# Design review: a minibinder for an actinomycete ANTAR domain protein

The starting design is a 73-residue minibinder set against an ANTAR domain-containing protein from Actinomycetes. All structures and changes in binding described here come from computation, not experiment.

Target sequence: MISPSGENDRRAFVRQLIDRQPADLGLLQRVCLAAVEALSATGSGISVMTGDGTRGACAASDPWSERVEELQFVLGEGPCIDAFAARRPVLTPDLSDAGRYRWPFYGPAARDDGVRAVFAFPLQVGAARLGVMDIFRDRAGPLNGVELQTAFTLTEVTVGALLDMEQREAGRDGDAGILDVSRRAELFQAQGMVMMQLGVSIGEALARMRAHAFARNRRLENVARDVVERRLRFDGRDE

Starting binder: MSLSEKLKKKIEELLEEVDKIEDPEEAEHRRAAIEAMRGYAWFLNFDDPDEDGKLTISVEYDGKEYTLTVKED

Folding the sequences together gives this model.
Amino acid sequence: MISPSGENDRRAFVRQLIDRQPADLGLLQRVCLAAVEALSATGSGISVMTGDGTRGACAASDPWSERVEELQFVLGEGPCIDAFAARRPVLTPDLSDAGRYRWPFYGPAARDDGVRAVFAFPLQVGAARLGVMDIFRDRAGPLNGVELQTAFTLTEVTVGALLDMEQREAGRDGDAGILDVSRRAELFQAQGMVMMQLGVSIGEALARMRAHAFARNRRLENVARDVVERRLRFDGRDE
Amino acid sequence: MSLSEKLKKKIEELLEEVDKIEDPEEAEHRRAAIEAMRGYAWFLNFDDPDEDGKLTISVEYDGKEYTLTVKED
């Protein structure tokens, strides 16, 4: 059974779960803890990455997860690396044989640390690639359909939160605005679309959108909505 | 019909076809990959089609890549 209220209920559940994590933890670690709880996982890690795949920041639910997340970057291979590069989920419900062939160094090392399943979800929207969220289990087996939907909802909320943090750093605000992240997700989705339309950086896309909004005395949010809803394009194609 | 709506409809058709697969392990793996593509498809509402008018998703599941492409009318 699928309905718009079901999707909003999942988003609300995920946000509440993140918000009830200890307030003294950073946002990304709270997301990792929420993911562990929501997906009955053994652990979770998030790696925030630049467009060339260089890790800029990371978080984990616990020291074990931190170790097995970091191992991918030490070895230069793993599910996170592949998911980011290929822009697709990399879901490994049984790390044994597939892990050994796919990741000849990461696979055995992660198994020695007790990992049996790894589910890597790219954190992205449009052209914007922000990083990867990993879900680790110490037992083999798939994520079921409900768990997969919850995992993708976690990625959506996390993308919004990361984009809001980027805007706050530019504006020098506090950490109070996680609940406002979904209200700004449309802006960053529009930035990704404008990046694709113009072939420019995310910063240039934002500047172009701001210039458009200023020239027409429009709120940036409304420009973004028009872009997302395909009523406005910056490449001159109106369809 | 939007490309994301076409993609969603195609995913439902693929799930129905899985019931015809005789090998239980292949059926299980393919069902899981299709379910993952279903979850991911909602995020593609914000992507533009490629030069040929196609919208594509892919998932790597258990070491195998699964790809699904739809094209506007």

The binder sits on two neighboring patches. From its second helix, Tyr40 rests on target Pro89 and Phe152 and hydrogen bonds to Gln124 and the backbone of Arg87, while binder Phe43 lies against target Glu156. Its first strand runs along target Pro89 to Pro93, held by backbone hydrogen bonds from binder Glu60 and Asp62. Binder Glu60 also forms salt bridges with target Arg88 and Arg102, and binder Glu65, on the second strand, pairs with Arg88.

Each variant adds mutations to the template, the best design so far, and is compared with it. Mutations are always in the binder.

## 1. Positions 40, 48, 61 and 65

Tyrosine 40 to aspartate, aspartate 48 to leucine, tyrosine 61 to asparagine and glutamate 65 to glutamine are together predicted to destabilize the complex greatly. No reliable pose emerges. The variant removes the rings that cover target Pro89, Phe152, Leu91 and Pro93, along with a charge facing Arg88, while binder loop residue 48 has no stable contact to lose. Lost nonpolar packing is a plausible cause, but the mutations cannot be separated.

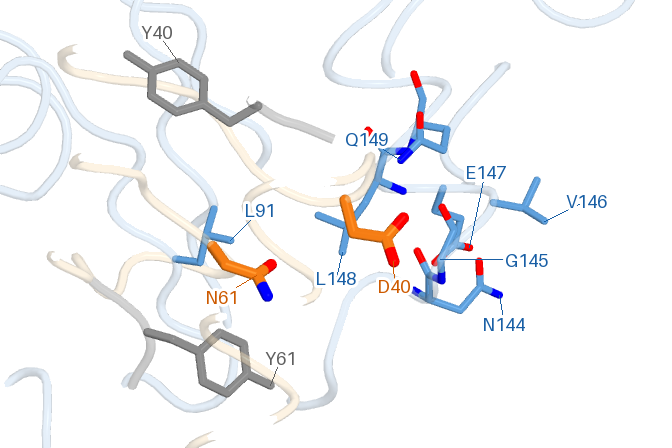
Tyrosine 40 to aspartate and tyrosine 61 to asparagine, overlaid on the template's pose near target Leu91 and Leu148, with old side chains gray, new ones orange and target residues blue. Here and below, any dashes link polar atoms that lie close in one sampled model; some don't hold up in repeat predictions, and the text doesn't count them.

## 2. Position 8

Lysine 8 to alanine leaves predicted stability about the same. This first-helix lysine has no lasting contact with the target, and alanine only grazes target Met1, so there seems little to gain or lose. The template stays.

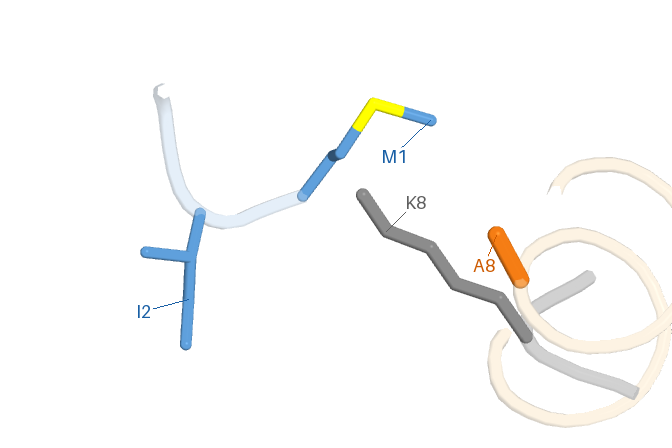
Lysine 8 to alanine, beside target Met1 and Ile2.

## 3. Position 40

The predicted effect of tyrosine 40 to serine is neutral. Serine still meets target Pro89 but gives up the packing on Phe152 and the hydrogen bonds to Arg87 and Gln124. Well connected as it looks, the tyrosine appears dispensable in this design. It nonetheless stays in the template.

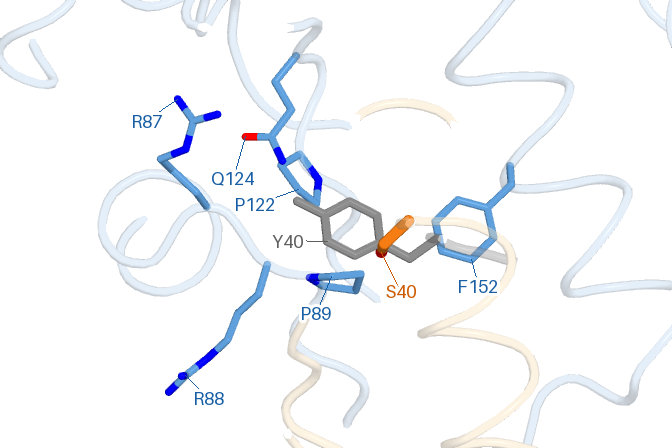
Tyrosine 40 to serine, with target Arg87, Pro89, Gln124 and Phe152.

## 4. Position 47

Aspartate 47 to serine is predicted to destabilize the complex. Both residues only brush target Gly126 from a binder loop, and binder Tyr40 even gains packing on target Arg88. The contacts do not explain the loss, though the aspartate may help shape its own loop.

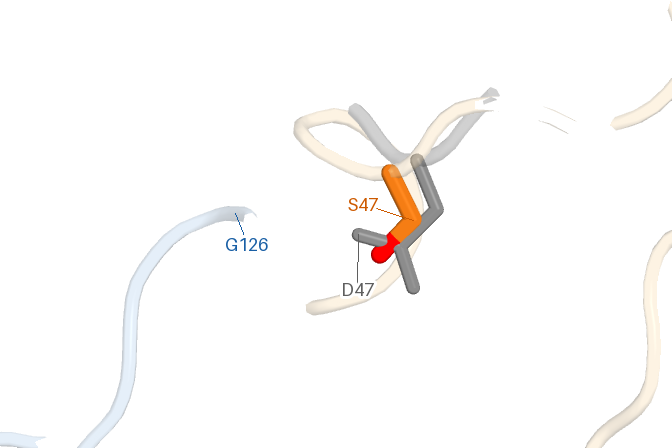
Aspartate 47 to serine, next to target Gly126.

## 5. Positions 47, 49, 62 and 65

This variant changes aspartate 47 to leucine, proline 49 to lysine, aspartate 62 to glutamate and glutamate 65 to arginine, and the predicted effect is strongly negative. The binder has no dependable placement. In the template's pose, binder Arg65 would face target Arg88, turning attraction into repulsion. The other mutations alter loop residues, including Asp62 beside target Leu91 and Pro93, and could also contribute.

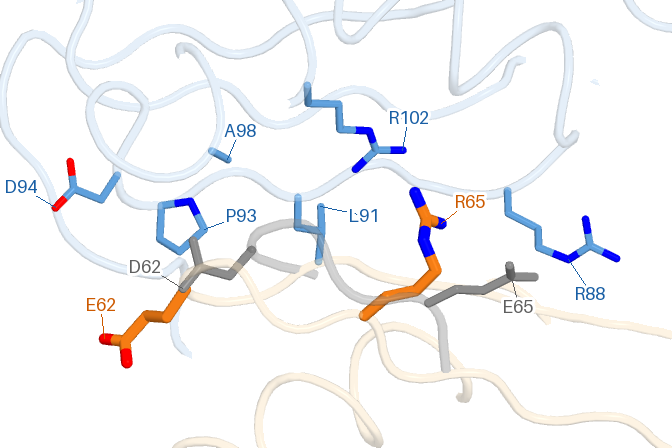
Aspartate 62 to glutamate and glutamate 65 to arginine, with target Arg88, Leu91, Pro93 and Arg102.

## 6. Positions 39 and 60

Glycine 39 to valine with glutamate 60 to glutamine is predicted to stabilize the complex. Where the second-helix glycine hardly reaches target Phe152, valine packs against Ile2, Leu148, Gln149 and Phe152. Binder Gln60 keeps the backbone pairing and trades the salt bridges for a hydrogen bond and packing with target Arg102. The pose shifts, bringing binder Trp42 onto target Ile2 and binder Phe43 onto target Glu7 and Thr153, while binder Glu65 stops packing on target Arg88.

Filling a largely nonpolar gap is an appealing explanation, although neither mutation is tested alone. Both enter the template.

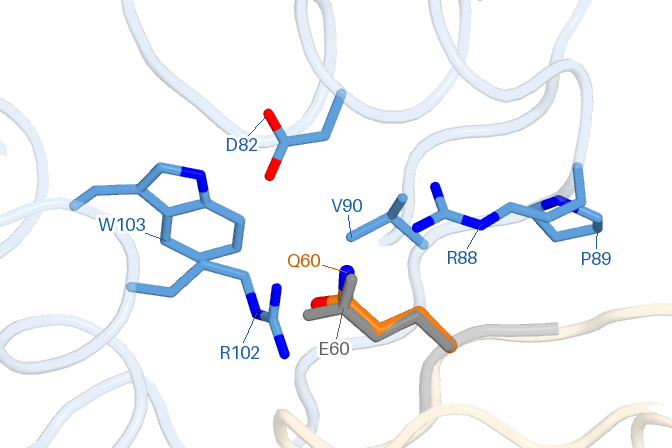
Glutamate 60 to glutamine, among target Asp82, Arg88, Val90 and Arg102.

## 7. Positions 35, 38, 48 and 60

A large destabilization is predicted for glutamate 35 to aspartate, arginine 38 to tyrosine, aspartate 48 to glycine and glutamine 60 to tyrosine. On the binder's second helix, Asp35 skims target Leu148 and Tyr38 gains packing on target Met1 and Ile2. Binder Tyr60 keeps the glutamine's contacts. However, Gly48 loses the salt bridge that the loop aspartate now makes with target Arg230, and binder Val59 leaves target Leu91. These losses, or a floppier loop, may outweigh the new packing.

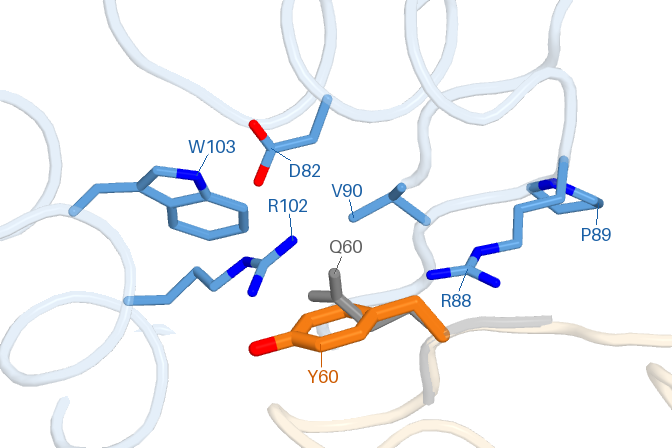
Glutamine 60 to tyrosine, with target Arg88, Val90, Arg102 and Trp103.

## 8. Positions 7, 20, 40 and 60

Leucine 7 to lysine, lysine 20 to glutamate, tyrosine 40 to leucine and glutamine 60 to glutamate have a negative predicted effect. Binder Leu40 still covers target Pro89 and Phe152 but cannot hydrogen bond to Gln124. Binder Glu60 recovers its salt bridges, though close to the like charge of target Asp82. Neither first-helix position contacts the target. Since serine is tolerated at 40 earlier, the cost may lie elsewhere, perhaps in a lysine disturbing the binder's own packing.

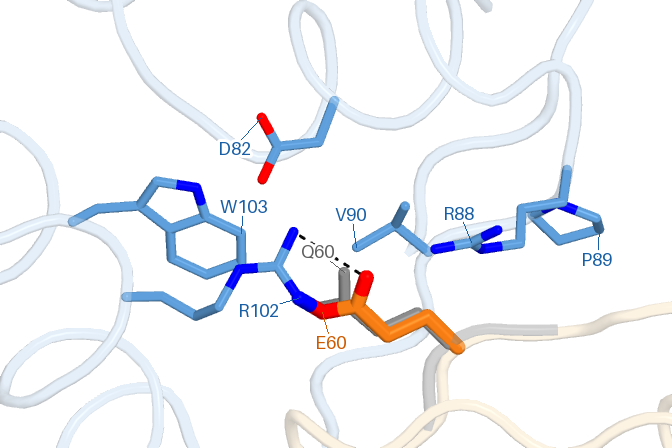
Glutamine 60 to glutamate, near target Asp82, Arg88 and Arg102.

## 9. Position 43

With phenylalanine 43 to valine, predicted stability is essentially unchanged. The smaller residue leaves target Glu7 and Thr153, keeps Phe152, and adds packing on Gln149 and a backbone hydrogen bond to Arg10. A compact hydrophobic side chain seems to serve as well as a ring here. The template retains phenylalanine.

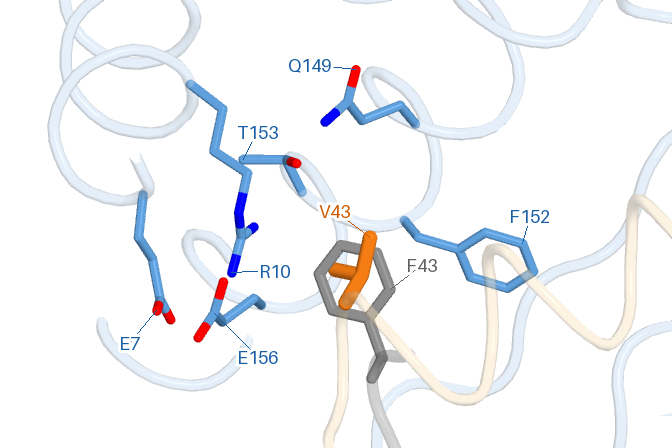
Phenylalanine 43 to valine, with target Glu7, Arg10, Gln149 and Phe152.

## 10. Position 42

Tryptophan 42 to glutamine is predicted to stabilize the complex. The second-helix tryptophan lies on target Ile2, Ser3 and Pro4, whereas glutamine only lightly touches Gln149. Meanwhile binder Phe43 gains packing on target Glu156. Contact with a possibly mobile chain end may be worth little, and removing the bulky ring may let the helix sit better. Gln42 joins the template.

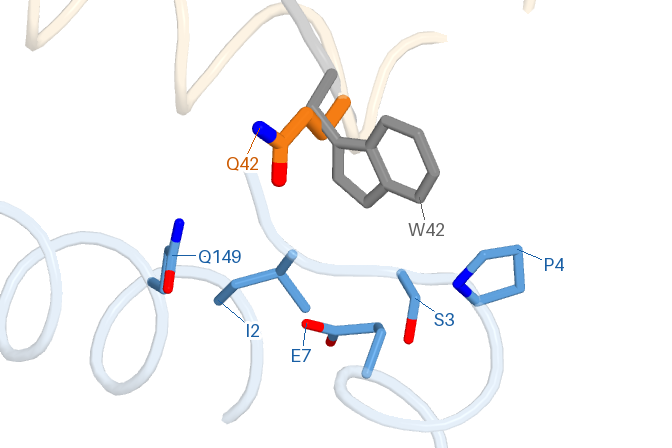
Tryptophan 42 to glutamine, with target Ile2, Ser3, Pro4 and Gln149.

## 11. Positions 28 and 60

Glutamate 28 to lysine and glutamine 60 to glutamate make no appreciable difference to predicted stability. Position 28, on the second helix, stays clear of the target. Binder Glu60 again bridges to target Arg88 and Arg102, but nearby target Asp82 may offset that attraction. Backbone pairing persists with either residue, and the template is unchanged.

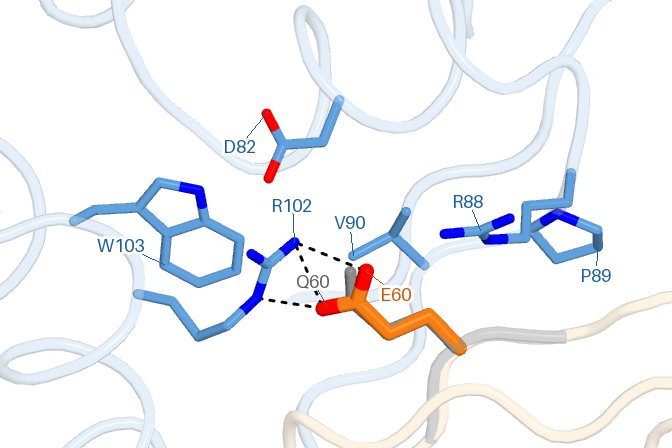
Glutamine 60 to glutamate, beside target Asp82, Arg88, Val90 and Arg102.

## 12. Positions 61 and 62

The complex is predicted to be destabilized by tyrosine 61 to phenylalanine with aspartate 62 to glutamate. At the end of the binder's first strand, both residues keep their contacts with target Leu91 and Pro93, and Phe61 adds target Pro142. Nothing in these contacts accounts for the decline, so even conservative changes here deserve caution.

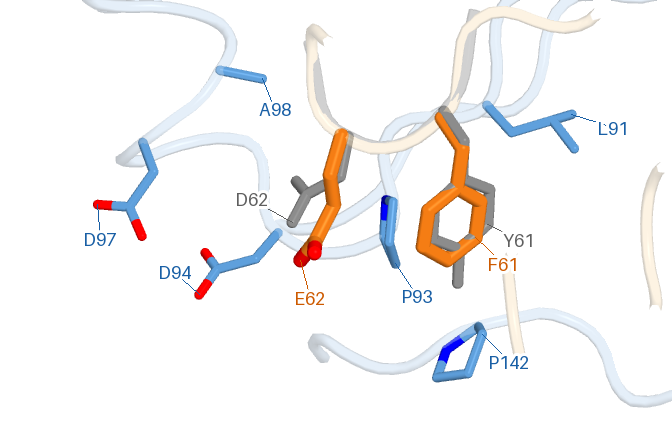
Tyrosine 61 to phenylalanine and aspartate 62 to glutamate, with target Leu91, Pro93 and Pro142.

## 13. Positions 8 and 36

For lysine 8 to glutamine and alanine 36 to lysine, the predicted effect is severely negative. The binder finds no convincing pose. In the template, Lys8 rests on target Met1, and second-helix Ala36 just reaches target Leu91, Leu148 and Phe152. A long, charged side chain probably fits that nonpolar space poorly. The earlier tolerance of alanine at 8 points toward position 36, without proving it.

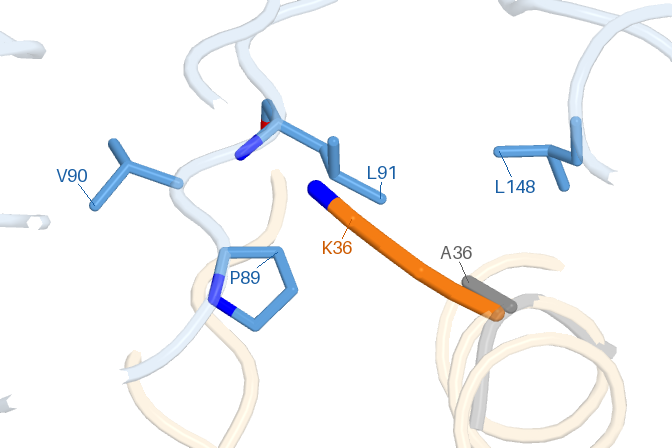
Alanine 36 to lysine, overlaid on the template's pose near target Pro89, Leu91 and Leu148.

## 14. Positions 36, 40, 59 and 62

Alanine 36 to glutamate, tyrosine 40 to phenylalanine, valine 59 to serine and aspartate 62 to tyrosine are predicted to destabilize the complex sharply. Again no trustworthy pose is found. Binder Glu36 would bring charge to the same nonpolar space, and Ser59 would weaken the strand's packing on target Pro89 and Leu91. Binder Phe40 keeps a ring for target Phe152, while Tyr62 adds bulk beside target Pro93. No single cause can be picked out.

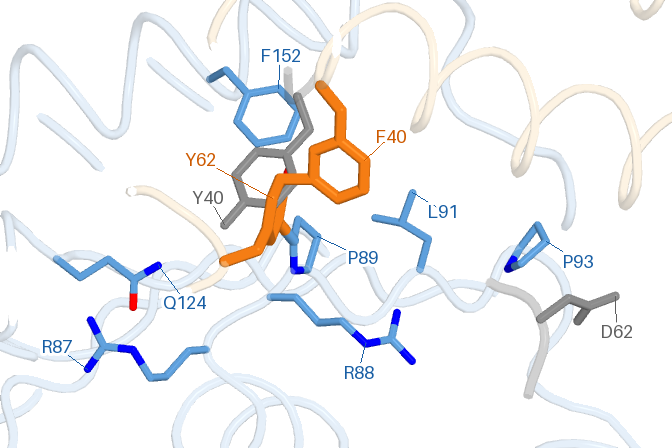
Tyrosine 40 to phenylalanine and aspartate 62 to tyrosine, with target Pro89, Leu91, Pro93 and Phe152.

## 15. Positions 4, 29, 32 and 60

Serine 4 to glutamate, histidine 29 to asparagine, alanine 32 to lysine and glutamine 60 to glutamate have a positive predicted effect. Binder Lys32 reaches from the second helix to pack on target Pro142, which alanine does not. Glu60 regains its salt bridges with target Arg88 and Arg102, still near Asp82, and binder Glu65 packs on Arg88 again. Helical positions 4 and 29 make no stable target contact.

Glu60 also appears in neutral and unfavorable variants, so the other mutations probably matter, though none is isolated. All four are carried forward.

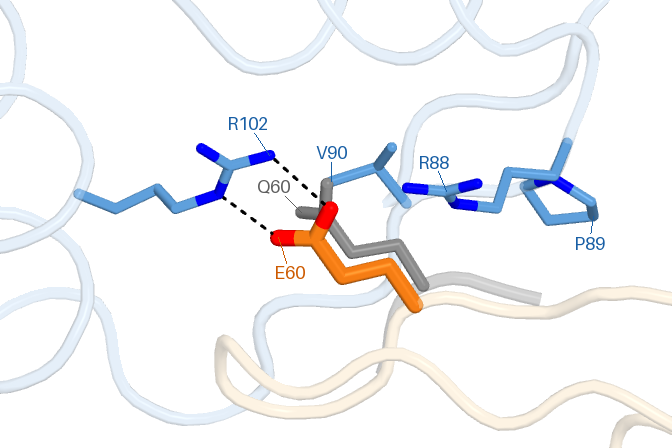
Glutamine 60 to glutamate, with the previous binder overlaid on the new pose beside target Arg88 and Arg102.

## 16. Positions 8, 36, 38 and 45

Destabilization is predicted for lysine 8 to leucine, alanine 36 to serine, arginine 38 to tyrosine and asparagine 45 to tyrosine. Binder Leu8 packs on target Met1, Tyr38 grazes it, and Tyr45 in the loop gains a hydrogen bond to target Arg11. Binder Gln42 moves onto target Ile2 and loses the hydrogen bond it makes to Gln149 in the template. Ser36 keeps alanine's light contacts but puts a hydroxyl among nonpolar groups. The new peripheral contacts apparently fail to compensate.

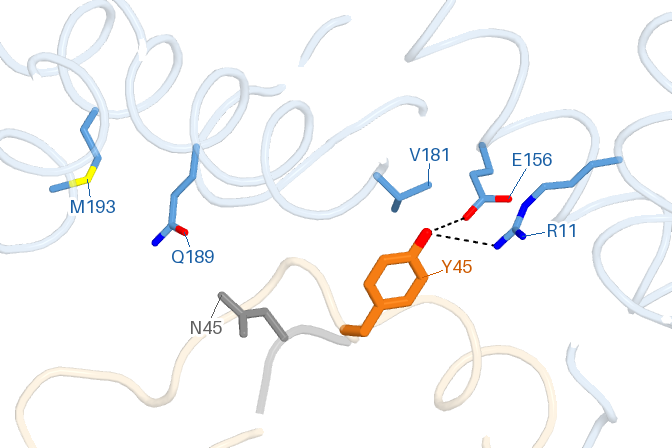
Asparagine 45 to tyrosine, with target Arg11, Glu156 and Gln189.

## 17. Positions 43 and 65

Phenylalanine 43 to tyrosine with glutamate 65 to lysine gives a strongly negative predicted effect. Binder Tyr43 holds only target Phe152, losing Glu7, Thr153 and Glu156, and binder Tyr40 loses its hydrogen bond to target Gln124. Lys65 no longer engages target Arg88, as expected for like charges. Both patches suffer, so either mutation could be responsible.

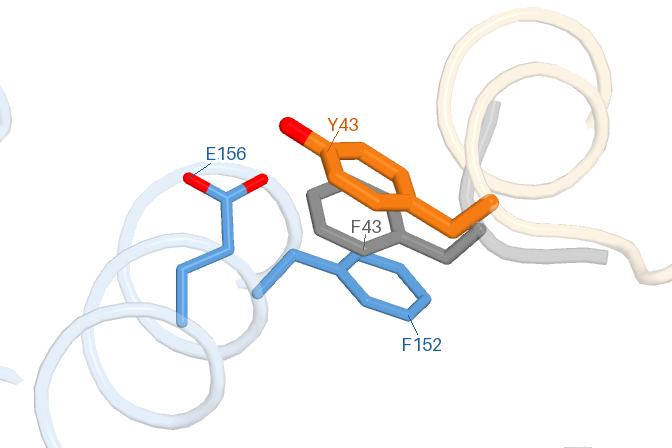
Phenylalanine 43 to tyrosine, with the previous binder overlaid on the new pose near target Phe152 and Glu156.

## 18. Positions 36, 38, 42 and 45

Alanine 36 to glutamine, arginine 38 to glutamate, glutamine 42 to glutamate and asparagine 45 to arginine are predicted to destabilize the complex substantially. Binder Gln36 presses a polar group against target Leu91 and Leu148, Glu42 loses the hydrogen bond to target Gln149, and binder Phe43 leaves target Glu7. Positions 38 and 45 make no stable contact. Crowding at 36 may unseat the helix, though the other mutations could share the cost.

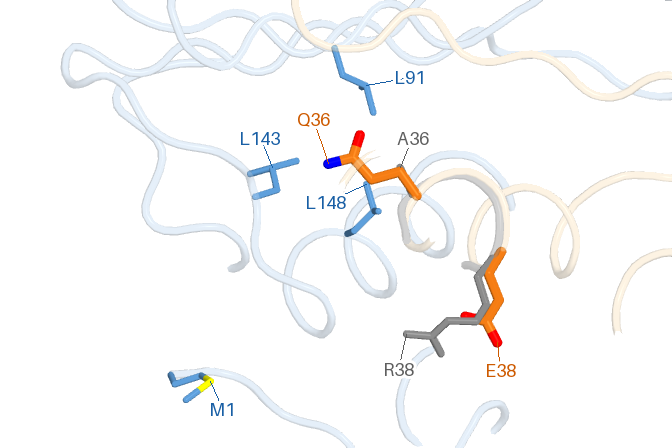
Alanine 36 to glutamine and arginine 38 to glutamate, with target Met1, Leu91 and Leu148.

## The resulting design

Variant 15 is the best overall, with a confidently modelled interface and a complex predicted to be far more stable than the starting one. It differs from the start by Glu4, Asn29, Lys32, Val39 and Gln42, with position 60 back at glutamate.

Final binder: MSLEEKLKKKIEELLEEVDKIEDPEEAENRRKAIEAMRVYAQFLNFDDPDEDGKLTISVEYDGKEYTLTVKED

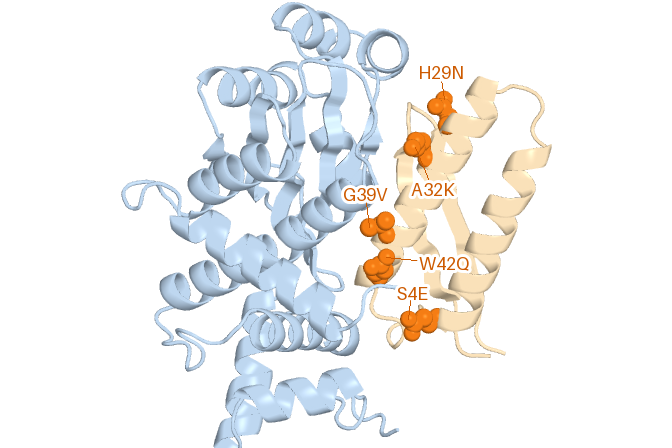
The final complex, with the target pale blue, the binder pale orange and side chains that differ from the start as orange spheres.

## What this target wants

The predictions favor a binder strand paired with target Pro89 and Leu91 through the backbone of positions 60 and 62, with Val59 and Tyr61 providing nonpolar cover and Asp62 retained. Binder position 60 accepts glutamate or glutamine. Glu65 suits target Arg88, and every variant replacing it fares much worse, though always alongside other mutations.

On the second helix, they favor hydrophobic residues at 39 and 43 against target Phe152 and its neighbors: valine at 39, and phenylalanine or valine at 43. Glutamine is preferred to tryptophan at 42, Lys32 offers a reach to target Pro142, and Tyr40 can shrink to serine, at least in the starting design. Position 36 appears to need a small nonpolar residue, since every variant that replaces its alanine does worse.

The predictions argue against positive charge facing target Arg88, against exchanging binder Asp47 for serine, and against adding bulk merely to touch the target's N-terminus.